# Nanobody mutations against excinuclease ABC subunit C

A glutamate projects from a helix of the target, its carboxylate within hydrogen-bonding reach of serines on the starting nanobody. The target is excinuclease ABC subunit C from Pseudomonadota, and the sequence used may be a single domain of it. All structures and binding effects here are computed, so however reasonable they look, none has been measured.

Target sequence: MLSDSDINNILVNGAQISLSKLKRARSFNARIYYYAEIGVYLEVSLSRGAGISDAAREQLQTIHKEATHIHMNANKRLALRKAVA

Starting nanobody (VHH): QLQLVESGGGLVQPGGSLRLSCAASGFTINEFALAWVRQPHGKGLEYIAQIDHDGSYKYYSDSVKGRFTISRDNAKNTLYLQMNSLKPEDTAMYYCAKSLGIILGKSGYKGQGTQVTVSS

A model of the two together, with the target as the first chain:
Amino acid sequence: MLSDSDINNILVNGAQISLSKLKRARSFNARIYYYAEIGVYLEVSLSRGAGISDAAREQLQTIHKEATHIHMNANKRLALRKAVA
Amino acid sequence: QLQLVESGGGLVQPGGSLRLSCAASGFTINEFALAWVRQPHGKGLEYIAQIDHDGSYKYYSDSVKGRFTISRDNAKNTLYLQMNSLKPEDTAMYYCAKSLGIILGKSGYKGQGTQVTVSS
């Protein structure tokens, strides 16, 4: 059986890895995939009975907010490039 | 319990308009970048729109850009999708989501959806 600290670390570390992959992704589909993964980790942390600490949940919210900014900024840059070209 | 409830769907003729609502309960939407996805019958989910947590940034897919407008009212804990110039290709079940985890099939917070049917 896993302790609460084990599952907390699994979620936060998983989200950090996905964030790193998001930052390095070279296609829209890859960015969407890794951004969606971070969303899954956050949603797990919000489930009742999952046993996720408030600290881990806060870290996941911070990671997801950063991922959202990266995703939104990448889409903004692409739209601007198309308009100028 | 955390819930998202979609409403406002229906049958409409091409060129018509509908406004979808997504009411959240059990959590506040303030801290989420909310999205609309749709699923045509027998097909996969399509990510069509997303709005940042304070509305500063909005995303639209090419298929809906210029015709659909996403908005949020954090005080009412509600997300909206205004759909204009509707086409038969817009026929689908529409879902709101608090993250794109829904497109991986792993979200526990997908609602029942609201059906939009565009037919003459």

Residues are numbered sequentially along each chain, not by an antibody scheme. Every mutation is in the binder, and each design is built on and compared with the baseline, the best design so far.

## Design 1: Y57Q

Y57Q is predicted to weaken binding sharply, so the starting design remains the baseline. Binder Y57 rests against target M72, while the glutamine variant cannot be placed reliably. Losing an aromatic surface against methionine may be costly in this particular background.

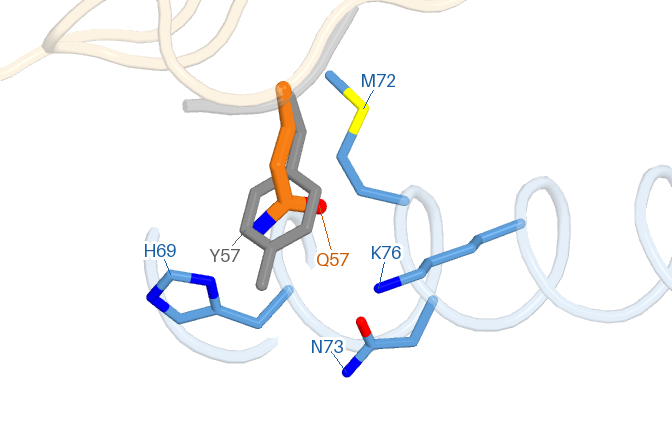
Y57Q overlaid on the baseline pose near target M72, N73 and K76, with the old side chain gray, the new one orange and target residues blue. Dashes in these pictures mark polar contacts in a single prediction; the discussion ignores those that don't recur across predictions.

## Design 2: G101A

G101A is predicted to strengthen binding greatly and becomes part of the baseline. Binder G101 only grazes target A36 and V40, whereas alanine settles against V40. The added methyl probably fills a small hydrophobic gap, and it may also stiffen the loop.

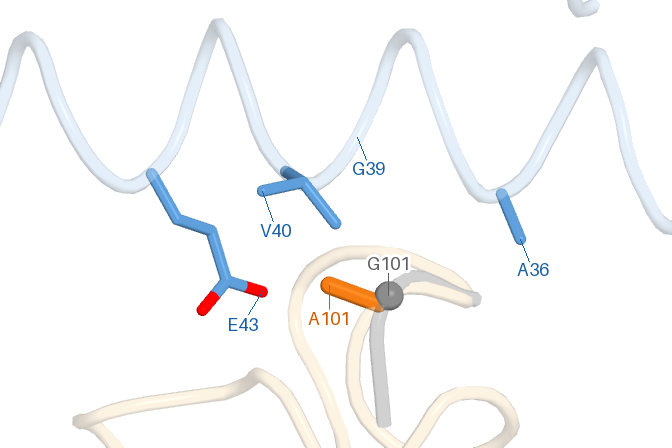
G101A beside target A36, G39, V40 and E43.

## Design 3: S99I

With S99I, predicted binding weakens severely, and the mutation is dropped. Binder S99 lies against target G39 and hydrogen-bonds to target E43. The variant has no dependable pose, but isoleucine cannot donate that side-chain bond, and its branching may crowd the helix.

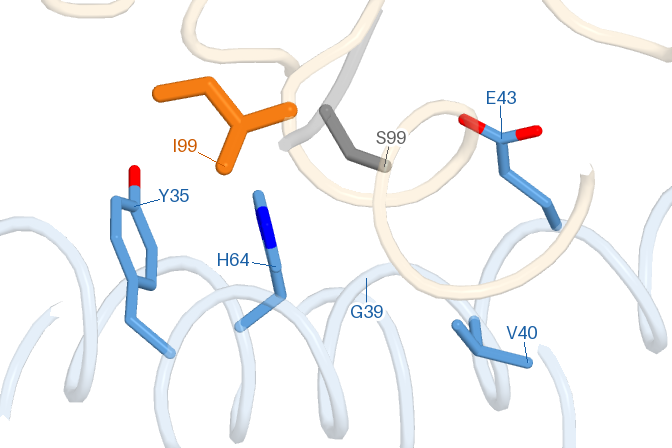
S99I overlaid on the baseline pose near target G39, E43 and H64.

## Design 4: A33F

A33F is expected to weaken binding greatly, so alanine stays. Binder A33 sits against target T68, and no convincing complex emerges with phenylalanine. Where a methyl already reaches the target, there is probably little room for a ring.

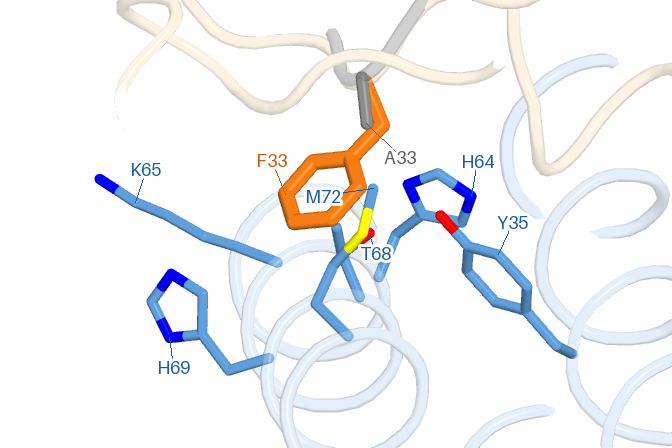
A33F overlaid on the baseline pose near target H64, K65 and T68.

## Design 5: Q50A and L100W

Together, Q50A and L100W are predicted to weaken binding steeply, and neither is kept. Binder Q50 hydrogen-bonds to target Y35 and touches M72, while binder L100 nestles among target I32, Y35 and A36. The variant's placement is uncertain. Alanine gives up the polar group and tryptophan may overfill the patch, so either could be responsible.

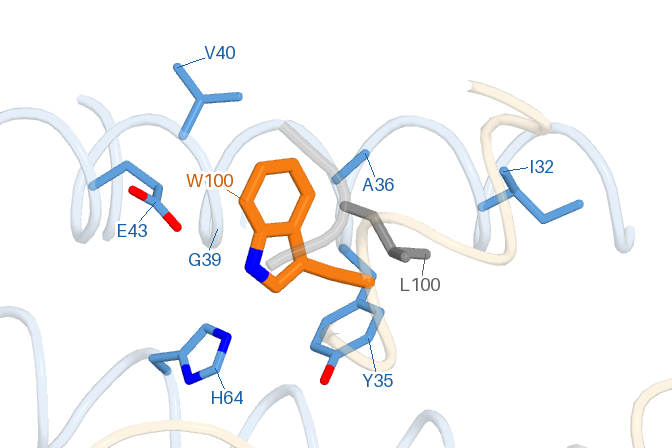
L100W among target I32, Y35 and A36.

## Design 6: H53R and Y57N

H53R with Y57N leaves predicted binding essentially unchanged, and the baseline stands. Binder H53 touches target K65 and T68; arginine keeps only K65 and brings a positive charge near that lysine. Binder Y57 lies against target M72 and K76 in this baseline; asparagine retains M72 and hydrogen-bonds to K76. The new bond may offset the repulsion, or both effects may be small.

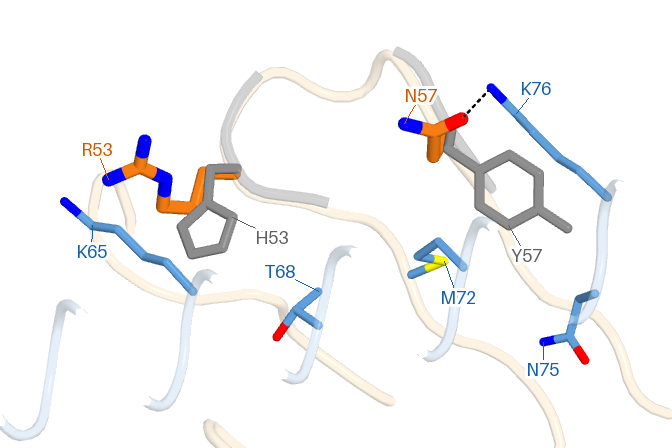
Y57N and H53R with target K65, T68, M72 and K76.

## Design 7: S99Y and L100G

Combining S99Y and L100G is predicted to weaken binding heavily, so both are discarded. No trustworthy pose is found. Tyrosine may be too large for serine's place by target G39 and E43, and glycine removes the side chain that covers target I32, Y35 and A36.

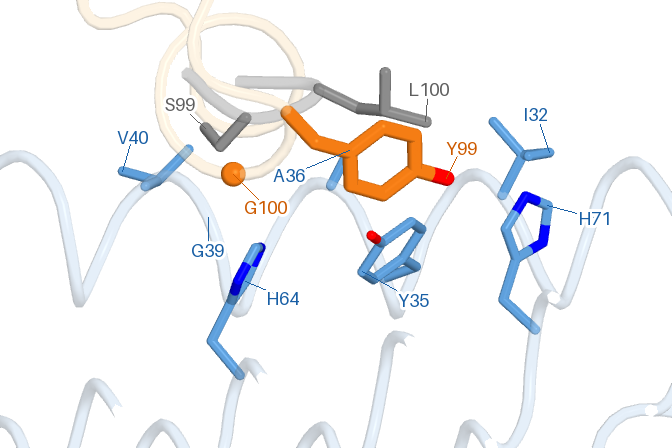
S99Y and L100G overlaid on the baseline pose near target I32, Y35, A36 and G39.

## Design 8: Y59V and S99H

Y59V plus S99H is predicted to weaken binding, and the baseline is retained. Binder V59 keeps tyrosine's contact with target F28 and adds M72 and N75. Binder H99 still hydrogen-bonds to target E43, but leans on E43 and H64 instead of G39.

Elsewhere, binder A101 gains target G39 and binder L104 gains target V40, while binder F32, A33 and Y57 lose target L46, T68 and M72, respectively. This suggests that the binder shifts, trading new contacts for more valuable ones.

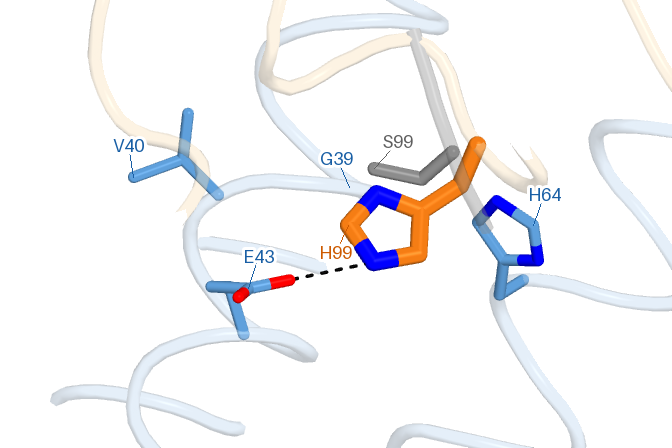
S99H beside target G39, V40, E43 and H64.

## Design 9: F32L and S99D

For F32L with S99D, the prediction is much weaker binding, and neither carries forward. The variant has no reliable placement. Leucine offers less surface than binder F32 presents to target L42 and L46, and aspartate would face the like charge of target E43, serine's hydrogen-bond partner.

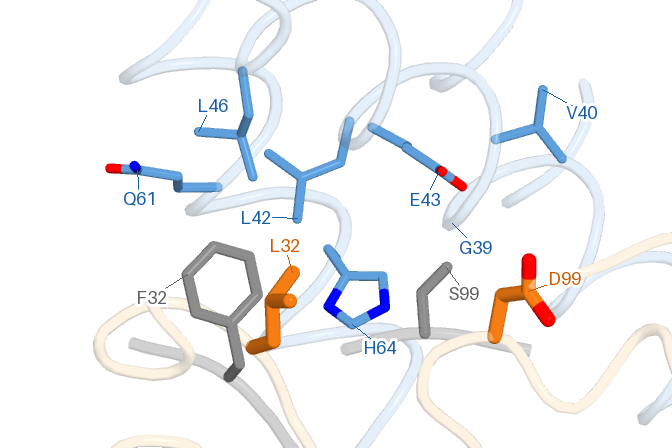
F32L and S99D near target G39, L42, E43 and L46.

## Design 10: Y59A and S99N

Y59A and S99N are expected to weaken binding drastically and are set aside. Without a credible pose, the cause is open. Alanine lacks the ring that meets target F28, and asparagine, though polar, may not reproduce serine's geometry at target G39 and E43.

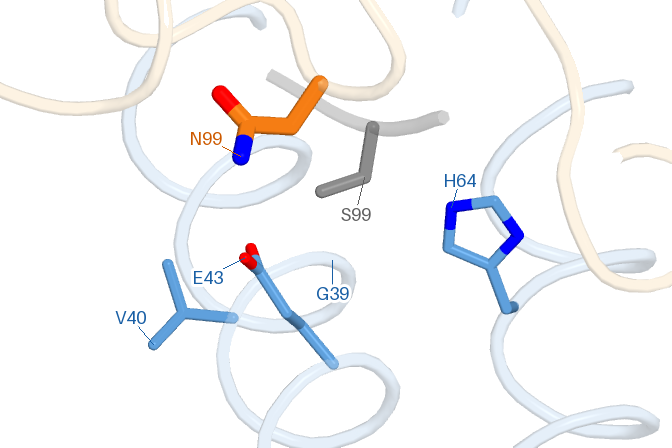
S99N beside target G39, V40, E43 and H64.

## Design 11: Y57F and S99R

Pairing Y57F with S99R weakens predicted binding greatly, so the baseline holds. The complex is too uncertain to assign contacts. Phenylalanine preserves the ring that meets target M72 and K76, and arginine could in principle pair with target E43. Its length may simply not suit serine's spot against target G39, although the two mutations are not separated.

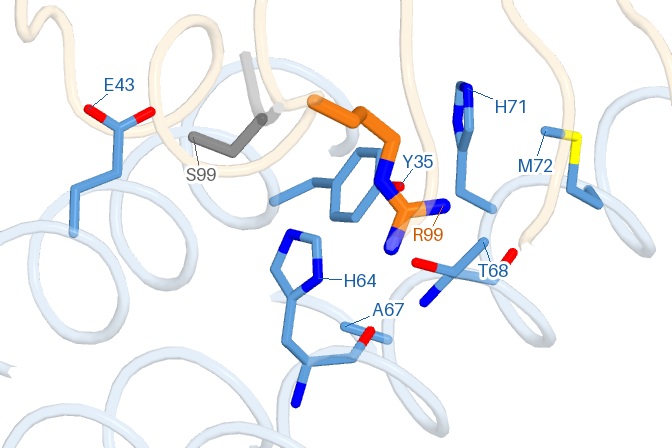
S99R overlaid on the baseline pose near target Y35, E43, H64 and T68.

## Design 12: H53D and S99H

H53D with S99H is predicted to weaken binding severely, and both are dropped. Binder H53 touches target K65 and T68, so an acid there looks complementary to the lysine, yet no dependable pose results. Histidine in serine's place by target G39 and E43 is shared with design 8, which makes it a suspect without proving it the cause.

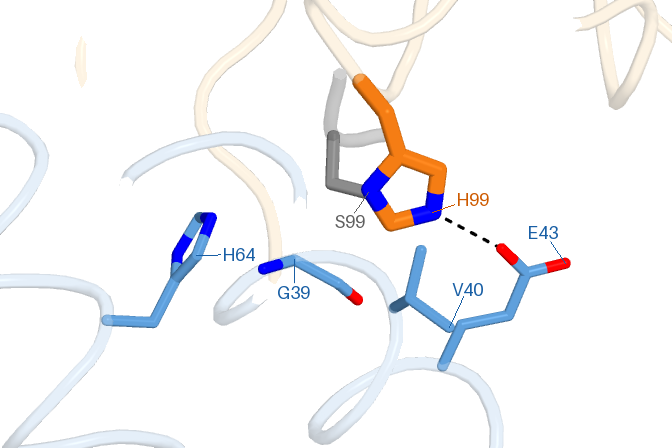
S99H with target G39, V40, E43 and H64.

## Design 13: Q50Y

Q50Y brings a large predicted weakening of binding, so glutamine stays. Binder Q50 hydrogen-bonds to target Y35 and adjoins target M72, whereas the tyrosine variant cannot be positioned with confidence. A rigid ring probably fits poorly where a flexible amide sits.

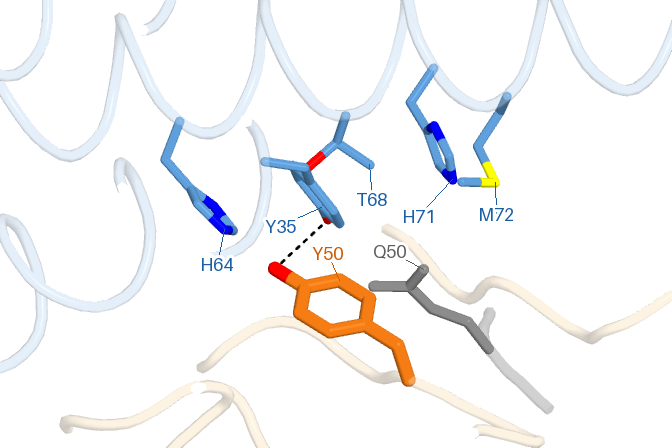
Q50Y among target Y35, T68, H71 and M72.

## Design 14: Y57Q and K58I

Y57Q with K58I is predicted to strengthen binding, and both join the baseline. Binder Q57 keeps tyrosine's contact with target M72, gives up K76 and hydrogen-bonds to target N73. Binder K58 has no consistent contact, and I58 only brushes target M72.

The same Y57Q fares badly in design 1, which lacks both K58I and G101A. Its effect therefore seems to depend on context, and the contacts do not reveal which difference matters.

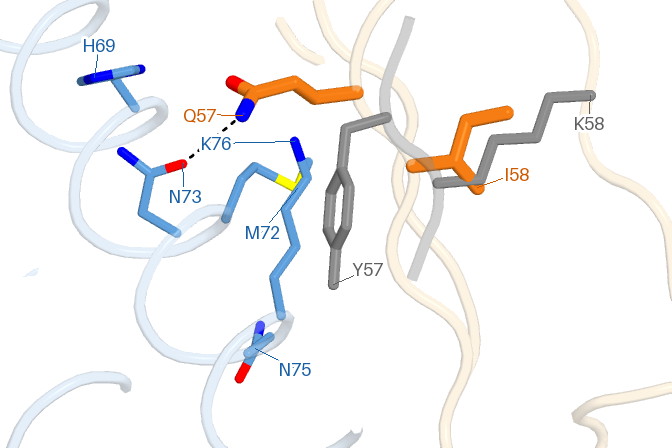
Y57Q and K58I near target M72, N73 and K76.

## Design 15: Y59E

Y59E is predicted to weaken binding sharply and is not kept. Binder Y59 now spans target F28, M72 and N75, while the glutamate variant yields no reliable complex. Burying a charge against this largely nonpolar patch is probably unfavorable.

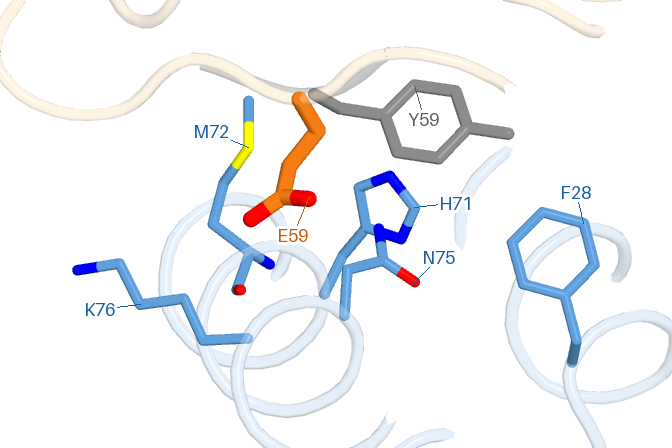
Y59E overlaid on the baseline pose near target F28, M72 and N75.

## Design 16: S99F and L100M

With S99F and L100M, binding is predicted to weaken greatly, leaving the baseline as it is. The variant's pose is uncertain. Phenylalanine cannot replace serine's hydrogen bond to target E43 and may crowd G39. Methionine is a milder substitute for leucine at target I32, Y35 and A36, but its own effect is unknown.

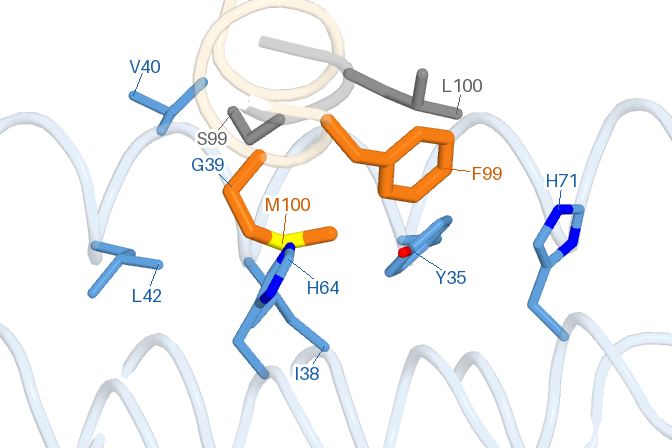
S99F and L100M overlaid on the baseline pose near target Y35, G39, V40 and H64.

## The resulting design: Y57Q, K58I and G101A

Design 14 is the best overall and is predicted to bind far more strongly than the start, with moderate confidence in its modelled interface.

Final sequence: QLQLVESGGGLVQPGGSLRLSCAASGFTINEFALAWVRQPHGKGLEYIAQIDHDGSQIYYSDSVKGRFTISRDNAKNTLYLQMNSLKPEDTAMYYCAKSLAIILGKSGYKGQGTQVTVSS

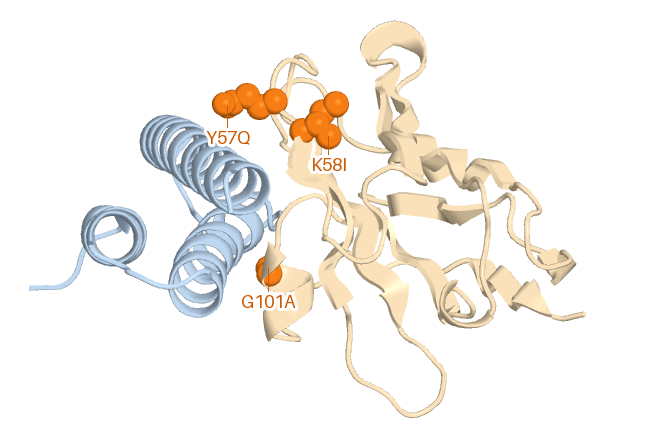
The final complex, with the target pale blue, the binder pale orange, and the side chains of Y57Q, K58I and G101A as orange spheres.

## What this target wants from a binder

The predictions favor small polar side chains around target E43, where binder S99 and S107 form hydrogen bonds. Every design that replaces S99 loses predicted binding, although only S99I tests the position alone. Nearby, they favor close nonpolar contact: binder L100 on target I32, Y35 and A36, and a methyl at binder position 101 against target V40.

Along the other helix, the preferred design keeps a small binder A33 against target T68 and the amide of binder Q50 at target Y35. Binder Q57, accompanied by I58, reaches target N73, and aromatic binder Y59 covers target F28, M72 and N75.

Other contacts are modelled but never tested alone. Binder F32 meets target L42 and L46, binder Y47 meets target F28, I32 and H71, and binder L104 meets target Y33, A36 and E37. Binder E31 and D62 form salt bridges with target K65 and K82, respectively.

The predictions argue against rings at binder positions 33 and 50, an acid at 59, and replacing S99, even with a side chain whose charge complements the target's glutamate.